# Fitting an antibody to a Sushi domain of mouse SVEP1

One arginine stands out on this target: it projects from a strand and meets two glutamates and a tryptophan of the starting antibody. It belongs to a Sushi domain of mouse SVEP1 (Sushi, von Willebrand factor type A, EGF and pentraxin domain-containing protein 1), and the binder is an antibody Fv. Every structure and outcome here is computed, and none has been checked by experiment.

Target: RHCATFQKPKGVIISPPSCGKQPARPGMTCQLSCRQGYILSGVREVRCATSGKWSAKVQTAVCKD

Starting binder: VH: QVQLVQSGAEVKKPGASVKVSCKASGYTFTDSEVSWVRQAPGQGLEWMGWILFDLGDASYNQKLQGRVTMTTDTSTSTAYMELRSLRSDDTAVYYCARLPFVSRTYEIYWGQGTLVTVSS VL: DIVMTQSPDSLAVSLGERATINCKSSQSYYSYYYYTITITWYQQKPGQPPKLLIYWASNRASGVPDRFSGSGSGTDFTLTISSLQAEDVAVYYCQSKYGYYETFGQGTKLEIK

Structure prediction before any mutation:
């Protein structure tokens, strides 16, 4: 029922900062971004489904120069 | 260029059900959230629920829980919303909205709306 | 349930002047570990679906004029139109996403004074 923790992709900023650090309850939404000067490629937002699966794979997010 | 095309207007009697479809054209959305929102004549927007298109997981407005079912068909890139046990106060325009989780920019795509009229 | 309350219910502003719409959520804390409130602002004109203006409280959507801005945090959020144009006449809605609950404010009708 809870979505698993995940390791924050390198160089990716996640909001709220707790995303991925503890098992998430369904409905949890995580926003992904990059620091200034980088462009986010891949996933920019994920949501914890009632099945306990994240709506997309966070690890596909990459910050590129 | 991306369009969400909804099924046509419906006239229903109280107690019946209605099923509205919402199909993406010109583009296939993987890893998207589909929300359904309705608007009674002259009224504001009311969230009905969301469904994760690929996973099929859904969350519904508690006021409608038990009467609404949302489903998807990935082979046709179509989402469905069914509202059962219709009442006259379910008369509204029903909108679908898709939020892709993987996209170059943050965008929400809206269908044109489907008028459902419930009259005794 | 979260209740989103907009103020004012209607607003009349002269062309070129600033319009300000407030949106307040009934929940003050779900903070940090599991949920955050995310605020989306929409513009809706008669006979049309809503149009996305602002996402994540302060980010302007693609194609939205820079006179539109969003701000706020916690329970208090604001949509600002810095210099009102005739085409900005519409009803404006805030929407919260909060866990698996999503709620619209009641709407604010914006008119030219």
């Amino acid at each position: 029922r809870h979505c698993a923790t995940f390791q924050k992709p390198k160089g990716v900023i996640i909001s709220p900062p707790s995303c991925g650090k503890q098992p998430a309850r369904p409905g949890m939404t995580c926003q992904l971004s990059c620091r200034q000067g980088y462009i986010l490629s891949g996933v920019r937002e994920v949501r914890c489904a009632t099945s306990g699966k994240w709506s997309a794979k966070v690890q596909t997010a990459v910050c590129k120069d | 260029q991306v369009q969400l095309v909804q099924s046509g207007a419906e006239v229903k009697k109280p107690g019946a059900s209605v099923k509205v479809s919402c199909k993406a054209s010109g583009y296939t959305f993987t890893d998207s959230e589909v929300s359904w929102v309705r608007q009674a004549p002259g009224q504001g927007l009311e969230w009905m629920g969301w469904i994760l298109f690929d996973l099929g997981d859904a969350s519904y407005n508690q006021k409608l829980q038990g009467r609404v079912t949302m489903t998807t068909d990935t082979s046709t890139s179509t989402a469905y919303m069914e509202l059962r046990s219709l009442r006259s106060d379910d008369t509204a325009v029903y909108y679908c909205a898709r939020l892709p989780f993987v996209s170059r920019t943050y965008e929400i795509y809206w269908g044109q709306g489907t008028l459902v009229t419930v009259s005794s | 349930d979260i209740v989103m309350t907009q103020s004012p219910d209607s607003l009349a502003v002269s062309l070129g002047e600033r319009a300000t719409i407030n949106c307040k959520s009934s929940q003050s804390y779900y903070s940090y570990y599991y949920y955050t409130i995310t605020i989306t602002w929409y513009q809706q004109k008669p006979g049309q679906p809503p149009k996305l203006l602002i996402y994540w409280a302060s980010n302007r959507a693609s194609g939205v004029p820079d006179r539109f801005s969003g701000s706020g945090s916690g329970t208090d959020f604001t949509l600002t139109i810095s210099s009102l144009q005739a085409e900005d006449v519409a009803v404006y809605y805030c929407q919260s996403k909060y866990g698996y609950y999503e709620t619209f404010g009641q709407g604010t009708k914006l008119e030219i004074k």

Numbering runs sequentially along each chain. Binder residues are labelled heavy-chain or light-chain, and the residues they contact are the target's.

## 1. Heavy-chain E33→Y and light-chain Y35→E

Heavy-chain E33 forms a salt bridge with that arginine, target R47. Light-chain Y35 lies against R25 and G27 and hydrogen-bonds to the P26 backbone. Carrying both mutations, the binder is predicted to bind less well than the starting design. No reliable pose emerges. Losing the salt bridge is a plausible cause, though either mutation could contribute.

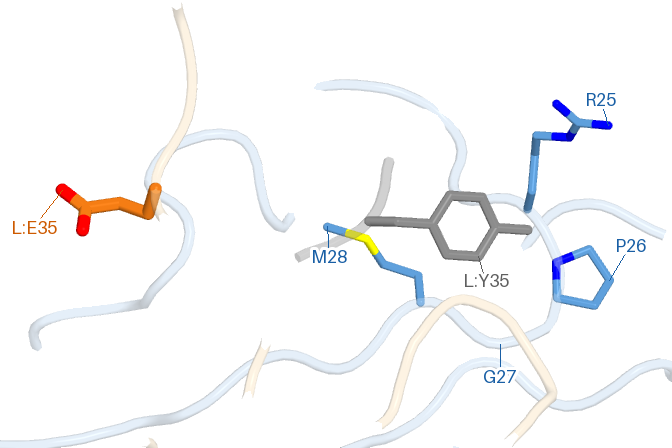
Light-chain Y35→E, laid onto the earlier pose, by target R25, P26, G27 and M28, with the old side chain gray, the new one orange and target residues blue. The close-ups each come from a single predicted structure, whose polar contacts are dashed; the text goes by what most predictions agree on, which may be fewer bonds.

## 2. Heavy-chain L55→Y and light-chain Y34→V

Heavy-chain L55 rests on target K53, and light-chain Y34 on R25. Honestly, this candidate looks like a big step backward in predicted binding. Its placement is uncertain, so contacts cannot tell us why.

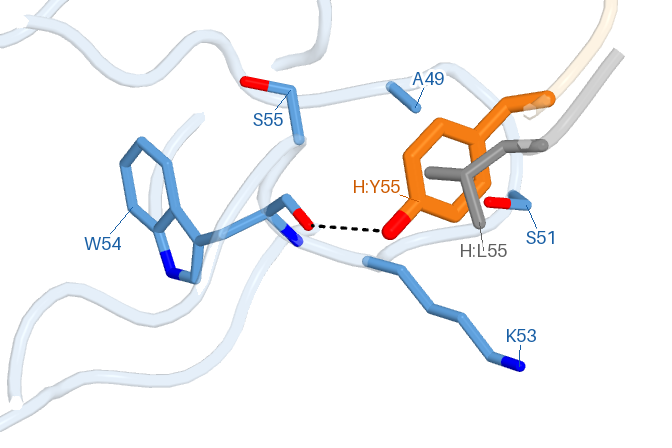
Heavy-chain L55→Y near target A49, S51, K53, W54 and S55.

## 3. Heavy-chain P100→A and S103→V

In CDR-H3, P100 has no consistent contact, and S103 only grazes target G42 and R44. If you make both mutations, predicted binding goes down, and the pose is unresolved. Proline restricts the backbone, so removing it may loosen the loop.

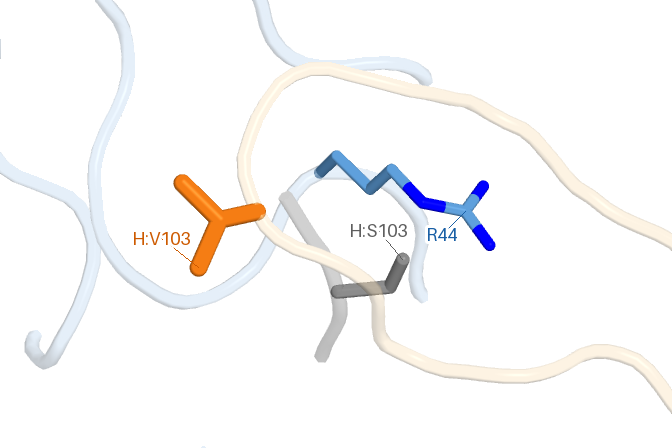
Heavy-chain S103→V, laid onto the earlier pose, by target R44.

## 4. Heavy-chain D31→Y and light-chain Y33→R

Heavy-chain D31 touches target A56, and light-chain Y33 touches Q22. The computed effect on binding is detrimental, again without a dependable pose. An added arginine may be unwelcome near target R25, but that is conjecture.

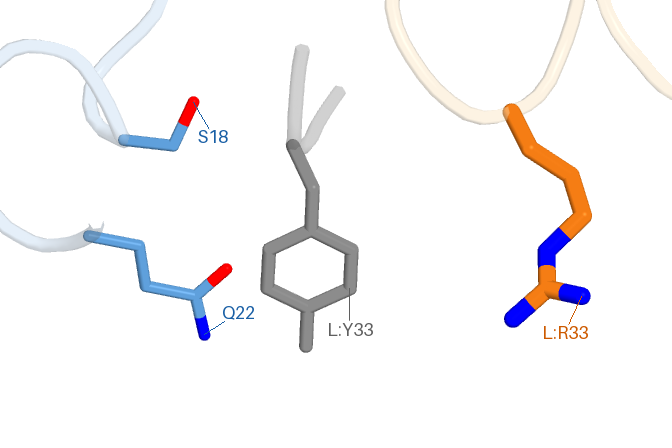
Light-chain Y33→R, laid onto the earlier pose, by target S18 and Q22.

## 5. Heavy-chain L99→W and F101→M

L99 brushes target E45. F101 covers E45, V46, R47 and S55, and its backbone hydrogen-bonds to that of R44. The variant is expected to lose affinity, and it cannot be placed with confidence. Crowding by tryptophan or loss of the phenyl ring could be responsible.

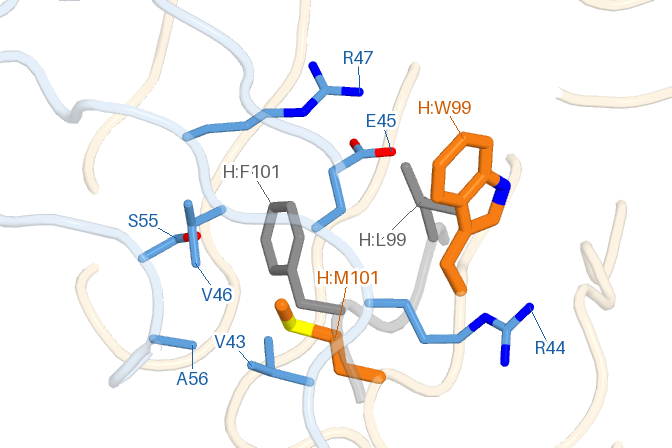
Heavy-chain F101→M and L99→W by target V43 through R47, S55 and A56.

## 6. Light-chain Y35→F

This removes only the hydroxyl from the tyrosine that contacts target R25, G27 and the P26 backbone. Given this mutation, the binder is predicted to bind about as before. Phenylalanine keeps R25 but loses the other two contacts, and light-chain Y32 loses its bond to S18. The hydroxyl seems dispensable, and the starting design remains the running best.

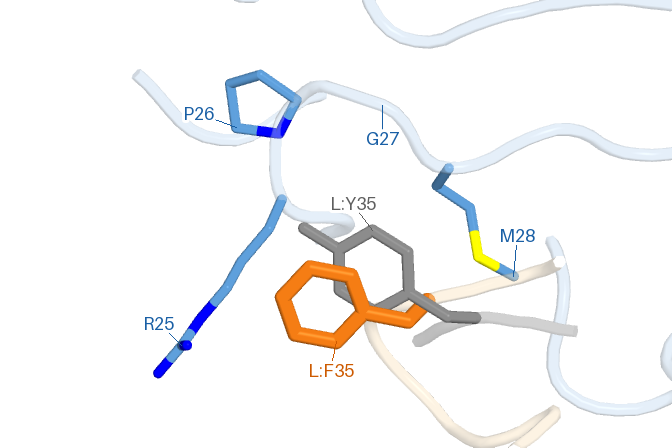
Light-chain Y35→F beside target R25, P26, G27 and M28.

## 7. Light-chain Y100→L

Y100, in CDR-L3, sits against target P26. Carrying leucine, the binder is greatly improved in predicted binding and becomes the running best. L100 touches G27 and T50 as well as P26, while CDR-L1 gives up contacts with S18, Q22 and G27. A compact, branched side chain probably nestles between these small residues better than a long, flat ring.

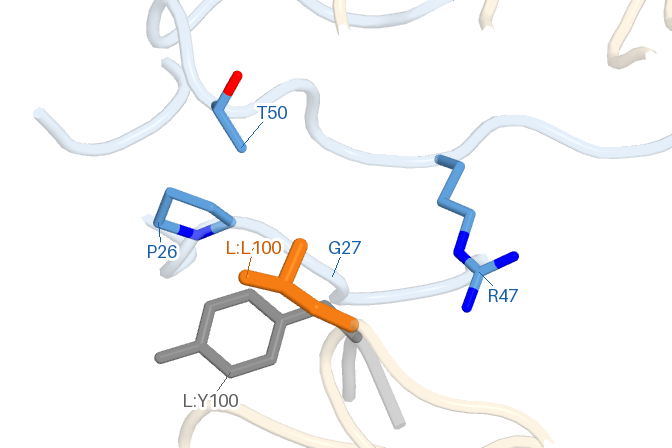
Light-chain Y100→L among target P26, G27, R47 and T50.

## 8. Heavy-chain Y106→F and light-chain Y30→W

Heavy-chain Y106 now only skims target R44 and E45, as light-chain Y30 does P16 and P17. This candidate looks like a step backward in modelled binding. F106 remains marginal, W30 finds no lasting partner, and heavy-chain F101 slips off V46, although CDR-L1 regains S18 and G27. These small shifts offer no clear explanation.

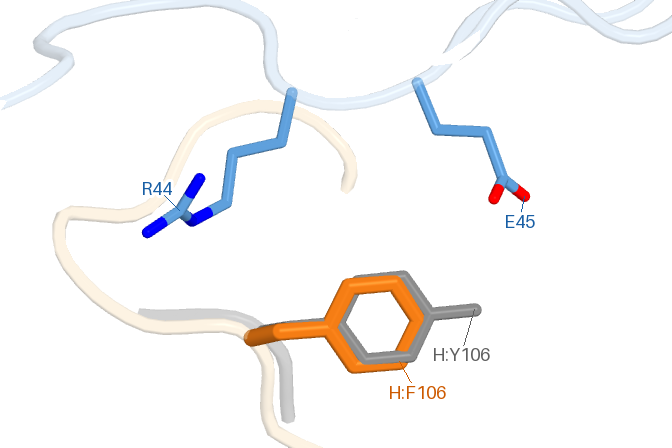
Heavy-chain Y106→F by target R44 and E45.

## 9. Heavy-chain W50→G and light-chain Y33→F

Heavy-chain W50 lies against target R47, and light-chain Y33 now against R25. Make both mutations and predicted binding drops sharply, with no trustworthy pose. An indole is a good partner for arginine's flat, charged tip, so its removal is the likelier cause, though it is not tested alone.

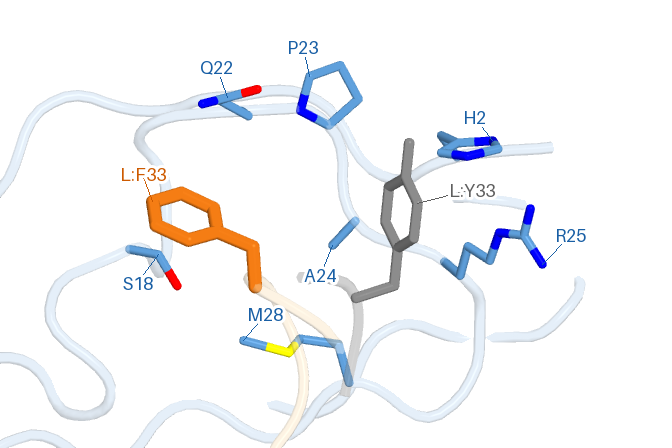
Light-chain Y33→F, laid onto the earlier pose, near target S18, Q22, R25 and M28.

## 10. Heavy-chain D54→N and light-chain Y34→H

Heavy-chain D54 has no stable contact, and light-chain Y34 just reaches target M28. The predicted effect on binding is favorable, and both mutations enter the running best. N54 hydrogen-bonds to the S55 backbone, H34 stays peripheral, and light-chain L100 leaves T50. Asparagine can donate a hydrogen bond where aspartate cannot, which may help, but the credit belongs to the pair.

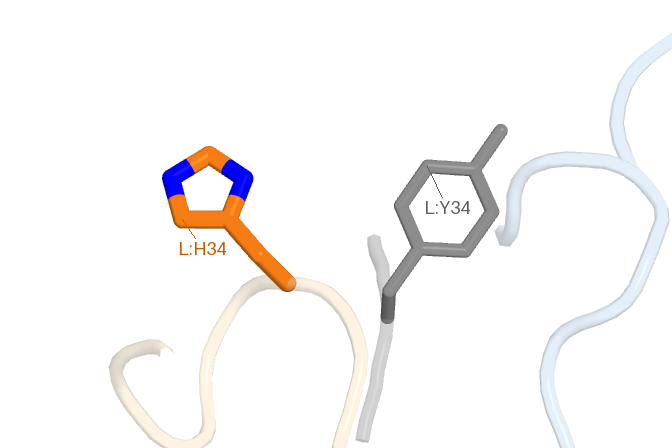
Light-chain Y34→H, with the old binder laid onto the new pose and no target residue close enough to draw.

## 11. Heavy-chain R104→S and Y106→R

R104 bonds through its backbone to target R44, and Y106 now hydrogen-bonds to E45. The variant is predicted to lose much affinity. S104 keeps the backbone bond and R106 forms a salt bridge with E45, but light-chain W56 loses its bond to E45 and light-chain T38 its bond to Q31. The new charge pair may come at the expense of the surrounding polar network.

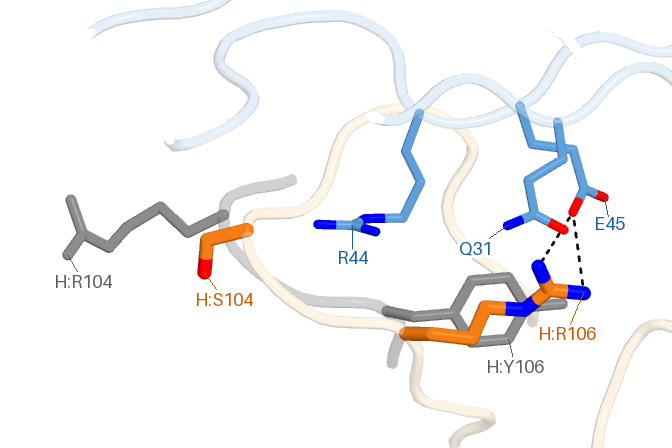
Heavy-chain Y106→R and R104→S by target Q31, R44 and E45.

## 12. Heavy-chain F101→M

F101 now spans target E45, V46, S55 and A56, with its backbone bonded to R44. Given methionine alone, the binder is expected to bind far worse. The backbone bond survives, but of those four packing partners only A56 remains. A flexible chain apparently cannot replace the broad ring, even though both are hydrophobic.

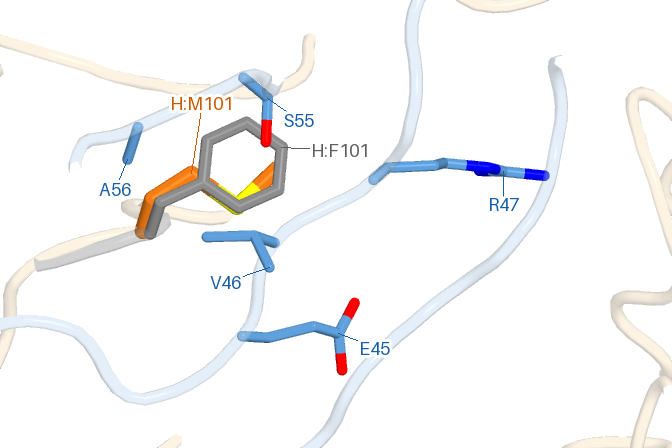
Heavy-chain F101→M by target E45, V46, R47, S55 and A56.

## 13. Heavy-chain N54→L and Y106→D

N54 hydrogen-bonds to the target's S55 backbone, and Y106 to E45. Carrying both mutations, the binder is severely impaired in predicted binding. Both bonds vanish, D106 scarcely reaches R44, and heavy-chain F101 loses its R44 backbone bond and its E45 contact. Leucine's side chain cannot hydrogen-bond, and aspartate may be repelled by E45, so either could be at fault.

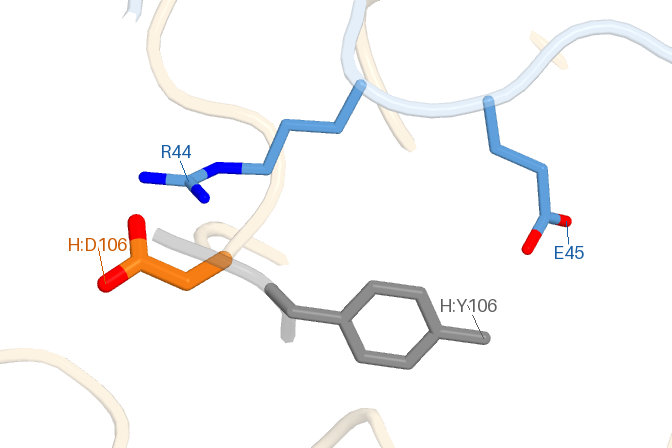
Heavy-chain Y106→D by target R44 and E45.

## 14. Light-chain A57→T and G99→Y

A57 makes no regular contact, while G99 bonds through its backbone to target R47. This candidate looks like an improvement in predicted binding and becomes the running best. T57 stays off the target. Y99 keeps the backbone bond and adds packing on R25 and M28, as light-chain Y35 releases R25 and P26. The ring probably covers surface that glycine cannot reach.

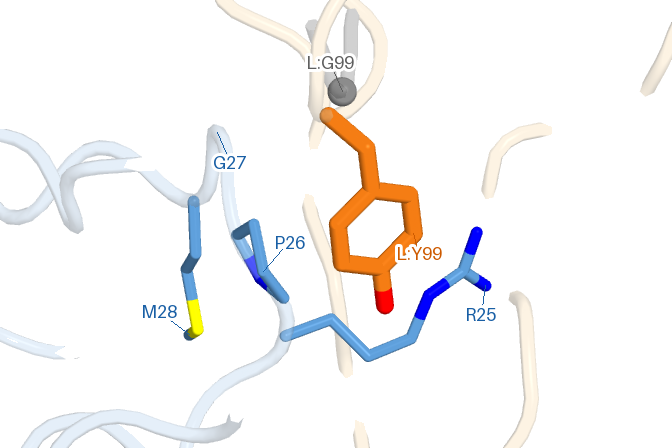
Light-chain G99→Y beside target R25, P26, G27 and M28.

## 15. Light-chain Y99→G

This removes the ring from target R25 and M28 while retaining light-chain T57. If you make this reversion, computed binding falls steeply. The R47 backbone bond persists, but the ring's packing disappears and heavy-chain F101 leaves A56. This isolates the tyrosine, pointing to it as the source of the previous gain.

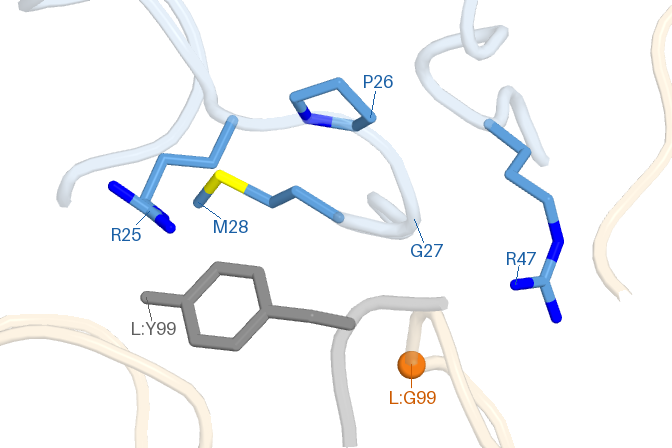
Light-chain Y99→G by target R25 through M28 and R47.

## 16. Heavy-chain S103→A and light-chain Y99→G

Heavy-chain S103 lightly touches target G42 and R44, and light-chain Y99 lies on R25 and M28. The modelled effect on binding is strongly detrimental. A103 touches as lightly as serine does, and G99 keeps only its R47 backbone bond. The missing ring is probably explanation enough.

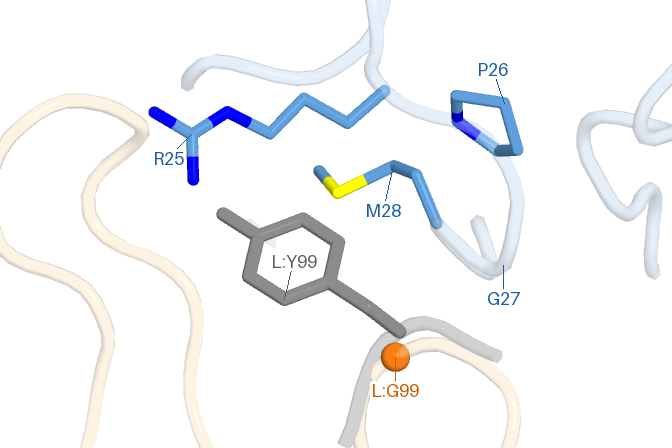
Light-chain Y99→G by target R25, P26, G27 and M28.

## 17. Heavy-chain F101→V and light-chain Y99→F

Heavy-chain F101 covers target E45, V46, S55 and A56, and light-chain Y99 covers R25 and M28. The variant is expected to lose a great deal of affinity. F99 preserves the tyrosine's contacts and adds G27. V101, however, makes only glancing contacts and loses the R44 backbone bond, while heavy-chain V102 leaves V43. Valine is the likelier cause, consistent with the methionine result.

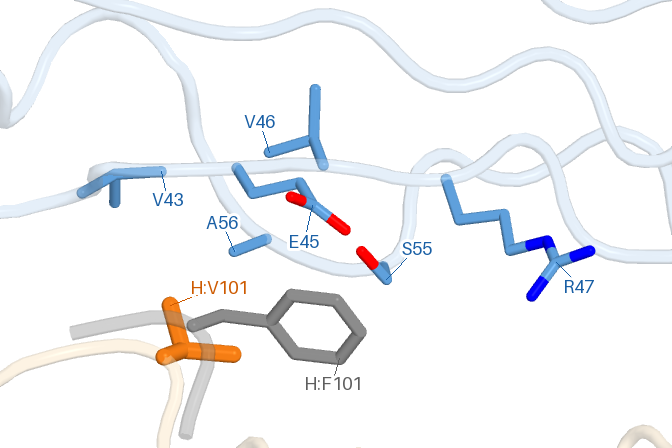
Heavy-chain F101→V by target V43, E45, V46, R47, S55 and A56.

## What this target wants

Candidate 14 is the best overall, with a confidently modelled interface and far better predicted binding than the start. It carries heavy-chain D54→N and light-chain Y34→H, A57→T, G99→Y and Y100→L.

Final binder: VH: QVQLVQSGAEVKKPGASVKVSCKASGYTFTDSEVSWVRQAPGQGLEWMGWILFNLGDASYNQKLQGRVTMTTDTSTSTAYMELRSLRSDDTAVYYCARLPFVSRTYEIYWGQGTLVTVSS VL: DIVMTQSPDSLAVSLGERATINCKSSQSYYSYYHYTITITWYQQKPGQPPKLLIYWTSNRASGVPDRFSGSGSGTDFTLTISSLQAEDVAVYYCQSKYYLYETFGQGTKLEIK

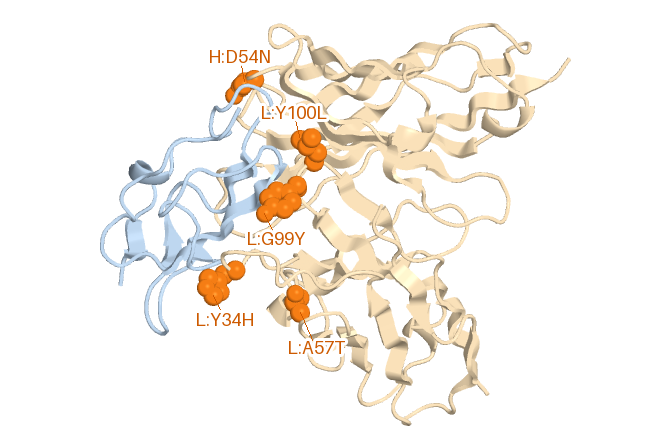
The final complex, with the target pale blue, the binder pale orange and side chains that differ from the start as orange spheres.

The predictions favor three side chains most clearly: phenylalanine at heavy-chain 101 across target E45, V46, S55 and A56; tyrosine at light-chain 99 over R25 and M28; and leucine at light-chain 100 against P26.

The favored design also surrounds target R47 with acidic heavy-chain E33 and light-chain E102 and aromatic heavy-chain W50. Target E45 pairs with heavy-chain Y106 and light-chain W56 and K97, while heavy-chain D57 hydrogen-bonds to T50 and S51. None of these is tested alone. Support for heavy-chain N54 is also tentative, since its S55 bond is absent from the final model.

The predictions argue against smaller or flexible side chains at heavy-chain 101, glycine at light-chain 99 and a return to tyrosine at light-chain 100. On the weaker evidence of paired mutations, they also discourage replacing heavy-chain E33 or W50, or putting either charge at heavy-chain 106.